The target is a DUF1488 domain-containing protein from Alphaproteobacteria.

Target sequence: MIDFPNHSRSYDQTRRAVRFWGHDSAIEASFFIDEGALMRIQPGVHATESGLLNAFDCNRDLICATAARKYVRGSRGSYDLLAGDF

Starting nanobody (VHH), numbered sequentially along the chain: QVQLVETGGGLVQPGGSLRLSCTASGFTFSKSRMHWVRQAPGKGLEWLSGIFPNGGNTFYADSVKGRFTISRDNAKNTLYLQMNSLQPDDTAVYFCAKSNDDYDTNGFAYWGQGTQVTVSS

Folding the sequences together gives this model.
């Protein structure tokens, strides 16, 4: 089962998304939640780095729960969370 | 070519302390996220702690938070784990591990041979 003990996150300007990390045993997985998803979760958020990071921080539990549902052990790489996932 | 060598393990009494070291080569240590993981006898791997390249952001599993401290010295290419208040359940082989930092991250950890920590009276 994947868990999210690493509370850090970063803004990726090229992707216009917030990156965060999950851990499944010793496996690290990367997740990206795009601005469309963050705006769906928190309408009215400004599409700036600080606005999107704040929206992520305010909604972290929901975002991590959604990421856990998309995670498939043995399928490696990064995962995208889009507006349709919420 | 990535090489990670863990040292500093040993036998310690309950309540005691140990400091583990991990010397890194074959990659740019100062740009890599680094981790400690462990494997207790007959059990799977357990992620314990992580640290970002600049050393500012540190993260811990609930099982070790408040007892263990991760740190790094980028000038010496060395990762550390200070372990305090050790208990028998902390008995394990401890590995340092490296994240892959590119965008095509495979979600794998790269770790060394490990160092044995035994907590017993």
């Amino acid at each position: 089962m994947i868990d999210f003990p690493n509370h850090s996150r970063s803004y990726d300007q090229t992707r216009r998304a917030v990156r965060f990390w999950g851990h499944d045993s010793a496996i690290e997985a990367s997740f990206f939640i795009d601005e469309g998803a963050l705006m769906r979760i928190q309408p009215g958020v400004h599409a700036t780095e600080s606005g999107l990071l704040n929206a992520f921080d305010c909604n972290r539990d929901l975002i991590c729960a959604t990421a856990a549902r998309k995670y498939v052990r043995g399928s490696r790489g990064s995962y995208d969370l889009l507006a349709g996932d919420f | 070519q990535v090489q990670l060598v863990e040292t500093g393990g040993g036998l310690v009494q309950p309540g005691g302390s140990l400091r583990l070291s991990c010397t890194a080569s074959g990659f740019t240590f100062s740009k890599s996220r680094m981790h400690w993981v462990r494997q207790a006898p007959g059990k799977g791997l357990e992620w314990l702690s992580g640290i970002f390249p600049n050393g500012g952001n540190t993260f811990y599993a609930d099982s070790v938070k408040g007892r263990f401290t991760i740190s790094r010295d980028n000038a010496k290419n060395t990762l550390y784990l200070q372990m305090n208040s050790l208990q028998p359940d902390d008995t394990a082989v401890y590995f340092c591990a490296k994240s892959n930092d590119d965008y095509d991250t495979n979600g794998f950890a790269y770790w060394g041979q490990g160092t044995q920590v035994t907590v017993s009276s």

Every structure and every effect on binding described here is predicted by computation, not measured.

## Variant 1: His35Lys/Gly107His

Binder His35, in CDR1, lightly contacts target His23 and Glu28, while Gly107, in CDR3, forms a backbone-to-backbone hydrogen bond with that glutamate. With His35Lys/Gly107His, predicted affinity falls, and the starting design remains the parent sequence. The variant has no reliably modelled binding mode. A side chain at position 107 may obstruct the close approach of the backbones, but either mutation could be responsible.

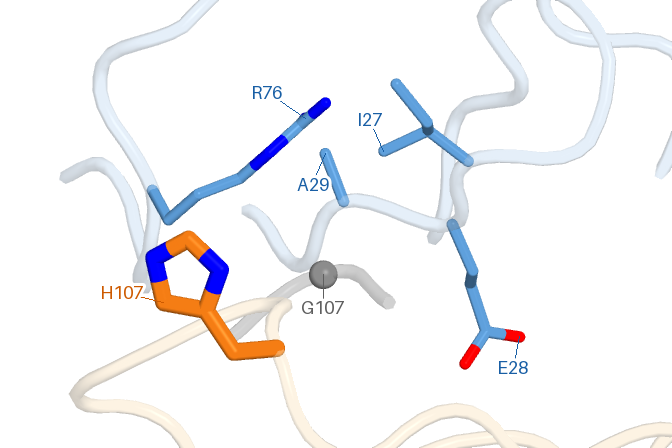
Gly107His overlaid on the parent's pose, with the old residue in gray, the new one in orange, and target Ile27, Glu28, Ala29 and Arg76 in blue. Only one of the repeated predictions is pictured each time, with dashes for its possible hydrogen bonds; the description keeps to bonds found in a majority of the models.

## Variant 2: Thr58Pro

Thr58Pro replaces a CDR2 threonine that has no consistent contact with the target. Predicted affinity is essentially unchanged, and the mutation is not kept. Proline also makes no lasting contact, which probably explains the neutral result, although binder Phe52 now rests against target Asn6.

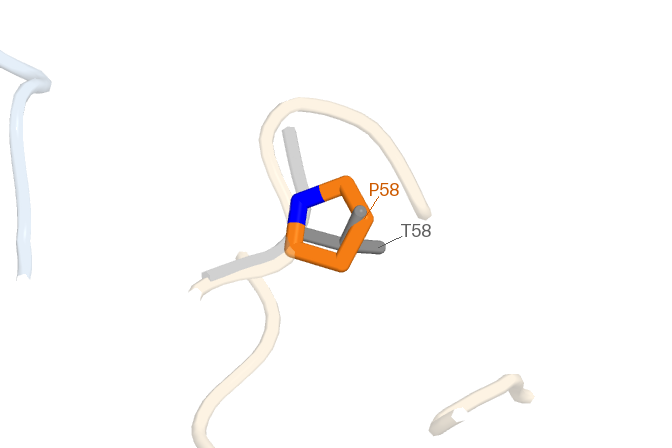
Thr58Pro, with no target residue near enough to be drawn.

## Variant 3: Phe52Asn

In CDR2, Phe52 lies against target Ser8 and Trp21. Phe52Asn is predicted to improve binding and enters the parent sequence. The asparagine gives up the ring's packing and hydrogen bonds to target Asn6 and Ser8. A compact amide, able to donate and accept hydrogen bonds, probably suits this polar loop better than a bulky hydrophobic ring.

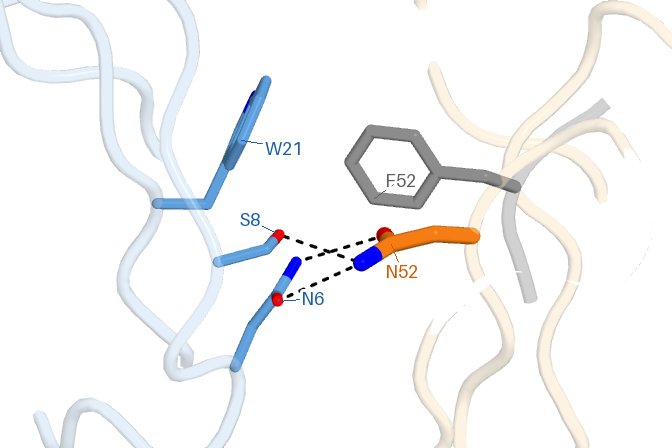
Phe52Asn beside target Asn6, Ser8 and Trp21.

## Variant 4: His35Arg/Gly107Ala

In the current model, binder His35 grazes target His23 and Glu28, and binder Gly107 grazes target Ile27 and Glu28. His35Arg/Gly107Ala is expected to be a much weaker binder and is discarded. It cannot be placed on the target with confidence. Both mutations add bulk near target Glu28, suggesting that space there is limited, though their effects cannot be separated.

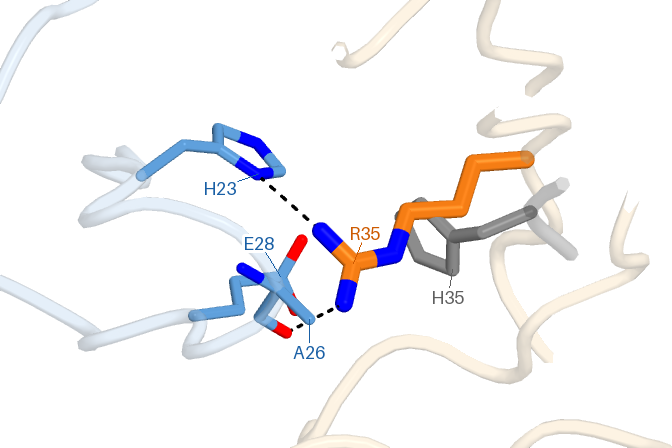
His35Arg with target His23, Ala26 and Glu28.

## Variant 5: Tyr103Pro

Tyr103Pro alters a CDR3 residue that packs against target Arg19 and Phe32, hydrogen bonds to that arginine, and pairs its backbone with that of target Ser78. Predicted affinity rises, and the variant becomes the parent sequence. Proline retains the packing, while new hydrogen bonds link binder His35 to target Glu28 and binder Asp104 to target Ser78. Its rigid ring may favor a useful loop shape in this sequence context.

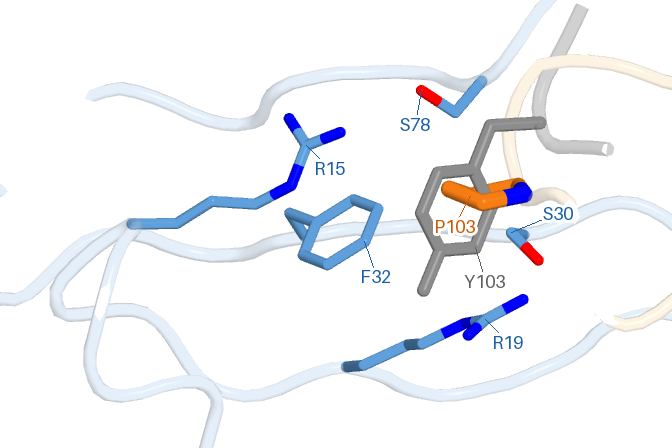
Tyr103Pro among target Arg15, Arg19, Ser30, Phe32 and Ser78.

## Variant 6: Ser99Tyr

Ser99, in CDR3, hydrogen bonds to target Glu28. Ser99Tyr is predicted to impair binding, so serine stays. The tyrosine leans on the glutamate and bonds instead to the backbone of target Ala26. Binder Asp101 and Pro103 gain hydrogen bonds through their backbones, but binder Asp104, Asn106 and Phe108 lose contacts with target Ser78, Ser75 and Ala26, respectively. The large ring appears to remove a useful polar interaction and shift CDR3.

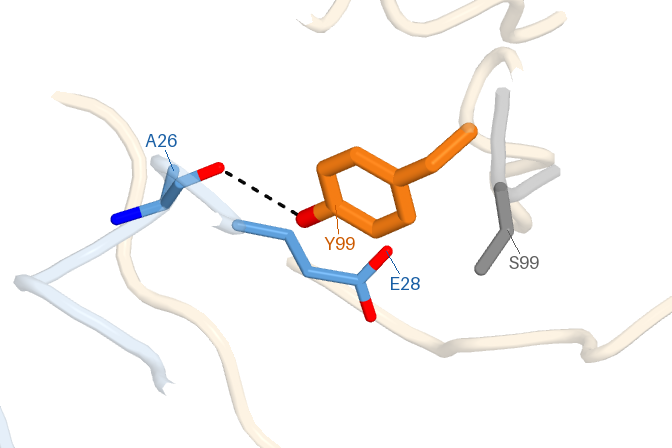
Ser99Tyr next to target Ala26 and Glu28.

## Variant 7: Arg33Ser/Ser99Asn

Arg33, in CDR1, packs against target Trp21 and forms a salt bridge with target Glu28, despite the nearby positive charge of target Arg19. Binder Ser99 bonds to the same glutamate. Predicted affinity falls sharply with Arg33Ser/Ser99Asn, and neither mutation is retained. No dependable complex emerges. Loss of the salt bridge and packing is a plausible cause, although the asparagine may also contribute.

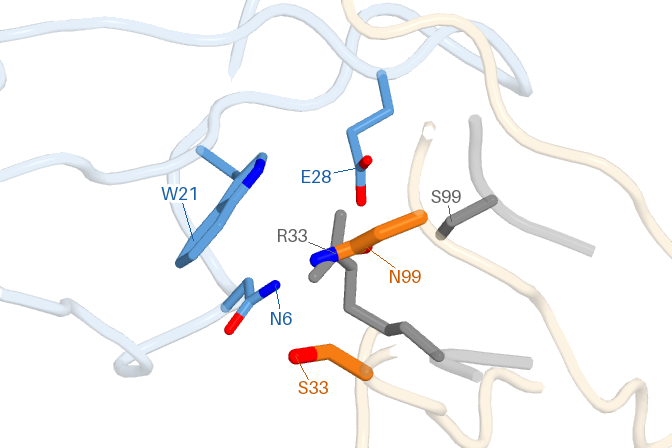
Arg33Ser/Ser99Asn with target Asn6, Trp21 and Glu28.

## Variant 8: Asp102Asn/Asp104Tyr

Asp102Asn/Asp104Tyr removes negative charge from CDR3, where Asp102 only brushes target Arg19 and Asp104 hydrogen bonds to target Ser78. The variant is expected to bind about as well as the parent sequence and is not adopted. Asn102 remains peripheral, and Tyr104 hydrogen bonds to target Arg15 instead. The old and new bonds may be of similar value.

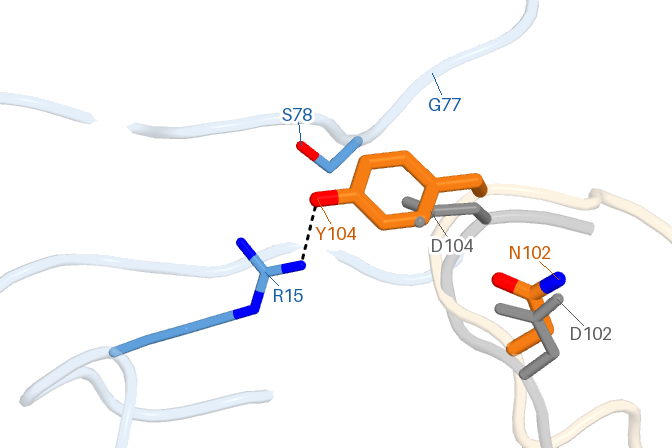
Asp102Asn/Asp104Tyr near target Arg15, Gly77 and Ser78.

## Variant 9: Asp102Ser/Phe108Ile

Within CDR3, Asp102 has marginal contact with target Arg19, and Phe108 rests on target Ala26 and Glu28. Asp102Ser/Phe108Ile is expected to be a stronger binder, and both mutations are carried forward. Ser102 stays marginal, and Ile108 keeps only the packing against the glutamate. Binder Asp104 and Asn106 lose their hydrogen bonds to target Ser78 and Ser75. These contacts do not explain the gain, and neither mutation can be credited alone.

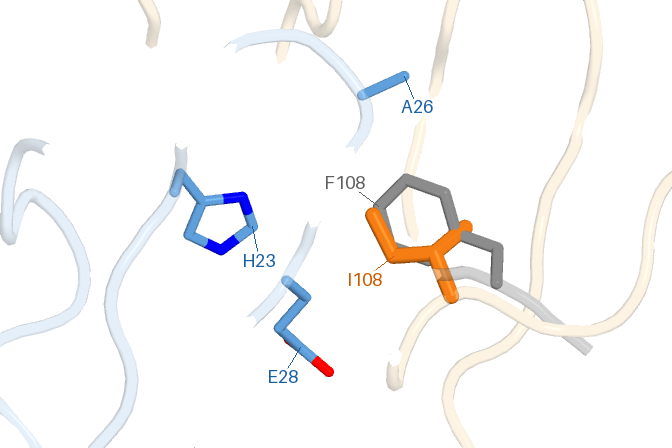
Phe108Ile beside target His23, Ala26 and Glu28.

## Variant 10: His35Val/Gly107Lys

Binder His35 and the backbone of Gly107 now both hydrogen bond to target Glu28. His35Val/Gly107Lys is predicted to impair binding severely and is dropped. The modelling settles on no clear orientation. Valine cannot replace the histidine's side-chain bond, and lysine, despite a charge complementary to the glutamate, may not fit where glycine does.

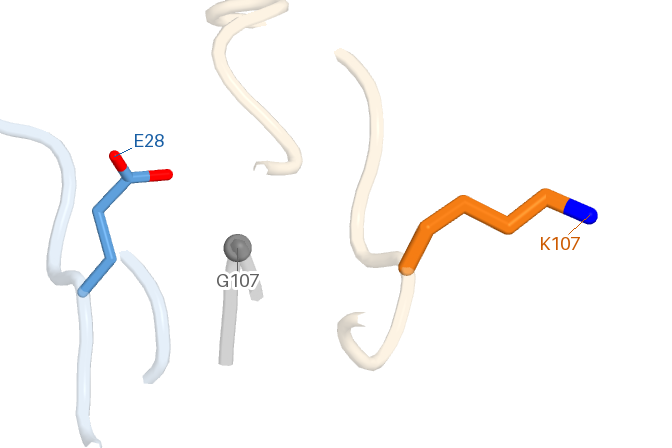
Gly107Lys overlaid on the parent's pose, with target Glu28.

## Variant 11: Thr58Ala/Pro103Tyr

Thr58Ala/Pro103Tyr changes the CDR2 threonine, which lacks a stable target contact, and the CDR3 proline, whose backbone now hydrogen bonds to target Ser78. Predicted affinity rises, and both mutations join the parent sequence. Ala58 has no steady partner either. Tyr103 keeps the backbone bonds, packs against target Arg15, Phe32 and Ser78, and hydrogen bonds to target Asp80. Binder Asp101 gains packing on target Arg19 but nears the like charge of target Glu28, and binder Asn52 loses its bond to target Ser8.

Tyrosine makes different contacts here than it did before variant 5, so the intervening CDR3 mutations may have changed what position 103 prefers. A contribution from Thr58Ala cannot be excluded.

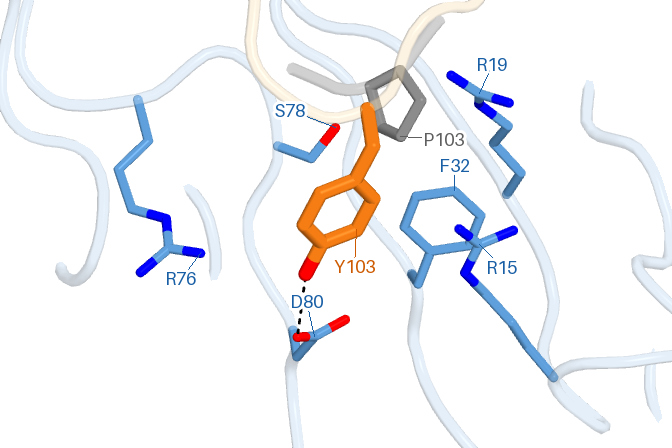
Pro103Tyr among target Arg15, Arg19, Phe32, Arg76, Ser78 and Asp80.

## Variant 12: Asn52Phe

Asn52Phe replaces the CDR2 asparagine that hydrogen bonds to target Asn6. Predicted affinity falls steeply, and asparagine is retained. The ring lies against target Asn6, Ser8 and Trp21. Binder Asp101 loses its packing and backbone bond with target Arg19, binder Arg33 comes close to that positive charge, and binder Asn106 loses its bond to target Ala26. In agreement with variant 3, a ring seems to fit poorly here, perhaps disturbing contacts beyond its own site.

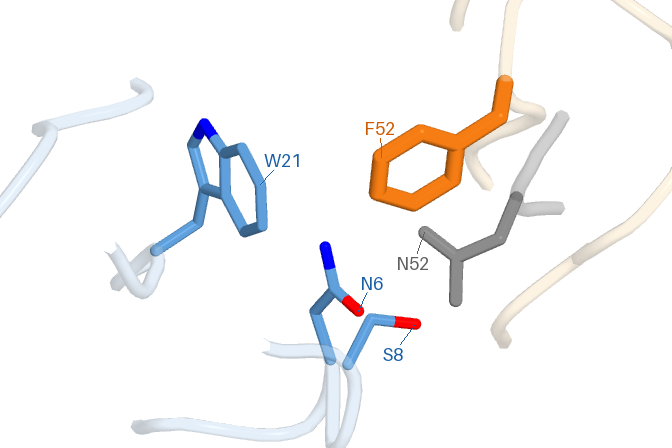
Asn52Phe beside target Asn6, Ser8 and Trp21.

## Variant 13: Ser99Arg

Ser99Arg puts a positive charge in place of the CDR3 hydroxyl that bonds to target Glu28. The variant is expected to be a far weaker binder and is set aside. It yields no trustworthy model of the complex. Together with Ser99Tyr, this suggests that position 99 has little room for a large side chain, even one of favorable charge.

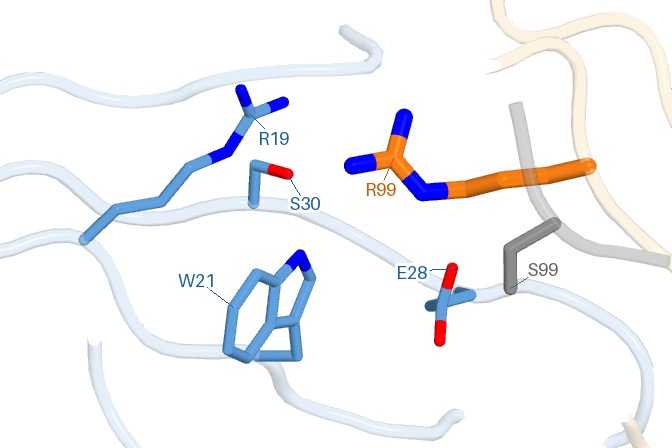
Ser99Arg overlaid on the parent's pose, with target Arg19, Trp21, Glu28 and Ser30.

## Variant 14: Arg33Lys/His35Phe

In CDR1, Arg33 lies against target Trp21 and forms a salt bridge with target Glu28, to which binder His35 also hydrogen bonds. Arg33Lys/His35Phe is predicted to impair binding greatly, leaving the parent sequence unchanged. The variant's placement is uncertain. Lysine keeps the charge but lacks arginine's flat guanidinium group, and phenylalanine lacks histidine's ring nitrogens. Either difference could account for the loss.

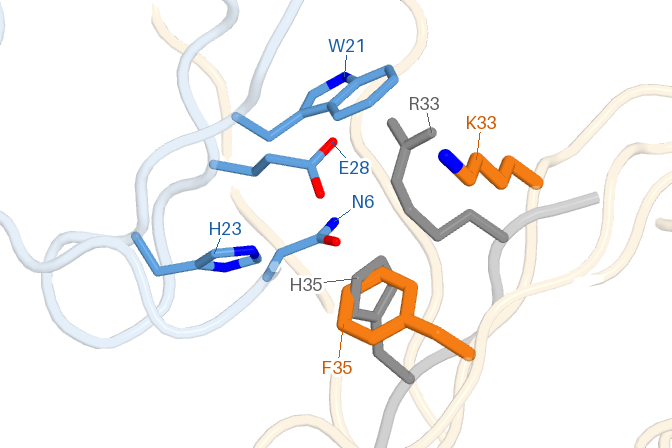
Arg33Lys/His35Phe with target Asn6, Trp21, His23 and Glu28.

## Variant 15: Phe59Val

Phe59, in CDR2, packs against target Pro5, Asn6 and His23. With Phe59Val, predicted affinity falls by a large margin, and the mutation is rejected. No well-defined binding mode is found. Valine is also hydrophobic, but is probably too short to cover the surface that the ring spans.

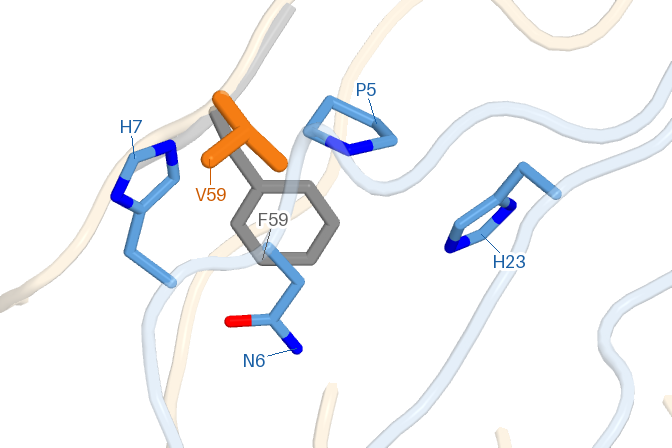
Phe59Val overlaid on the parent's pose, with target Pro5, Asn6, His7 and His23.

## Variant 16: Asn52His/Asp101Glu

Binder Asn52 hydrogen bonds to target Asn6. Asp101, in CDR3, engages target Arg19 through a salt bridge, packing and a backbone hydrogen bond; it also bonds to target Trp21 and lies near target Glu28. Asn52His/Asp101Glu is expected to be a much weaker binder and is not kept. His52 bonds to target Asn6 and Ser8 and packs against both and Trp21, but Glu101 retains only the salt bridge. Binder Tyr103 loses its bond to target Asp80, and binder Arg33 again approaches target Arg19. The ring at 52, the longer acid at 101, or both may disrupt this network.

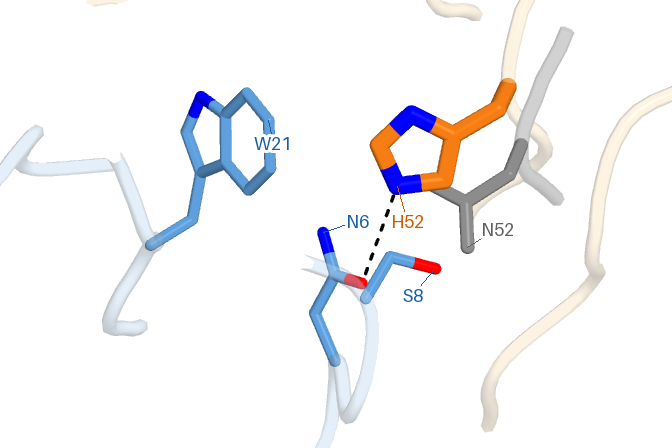
Asn52His beside target Asn6, Ser8 and Trp21.

## Final design

The best design is variant 11, which is expected to be a far stronger binder than the starting nanobody and has a confidently modelled interface. Its net mutations are Phe52Asn/Thr58Ala/Asp102Ser/Phe108Ile, with position 103 back at tyrosine.

Final sequence: QVQLVETGGGLVQPGGSLRLSCTASGFTFSKSRMHWVRQAPGKGLEWLSGINPNGGNAFYADSVKGRFTISRDNAKNTLYLQMNSLQPDDTAVYFCAKSNDSYDTNGIAYWGQGTQVTVSS

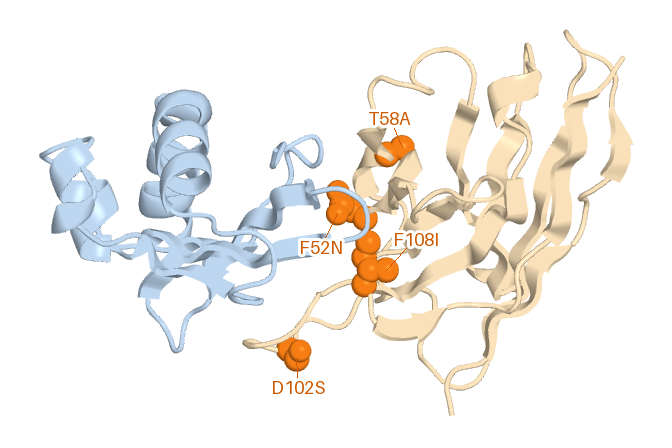
The final complex, with the target in pale blue, the binder in pale orange and side chains that differ from the start as orange spheres.

## What the target wants from a binder

The predictions favor a close polar fit around target Glu28: a salt bridge from binder Arg33, hydrogen bonds from His35 and the small Ser99, and backbone pairing from Gly107. Binder Asn106 bonds to the adjoining target backbone, and Ile108 packs alongside.

In CDR2, they favor a compact amide at 52, facing target Asn6, and an aromatic ring at 59, covering target Pro5 and His23 together with framework Trp47. Framework Leu45 meets target Ser25 and Ala26. In CDR3, the short acid Asp101 engages target Arg19 and Trp21, and Tyr103 reaches target Phe32, Ser78 and Asp80, although the preference at 103 may depend on context. Binder positions 58, 102 and 104 appear more tolerant.

The predictions argue against a bulky ring at binder position 52, large side chains at 99 and shortening 59 to valine. They also disfavor replacing Arg33, His35 or Gly107, or lengthening Asp101, though these changes occur only in paired mutations. Around target Glu28, fit appears to matter more than added positive charge.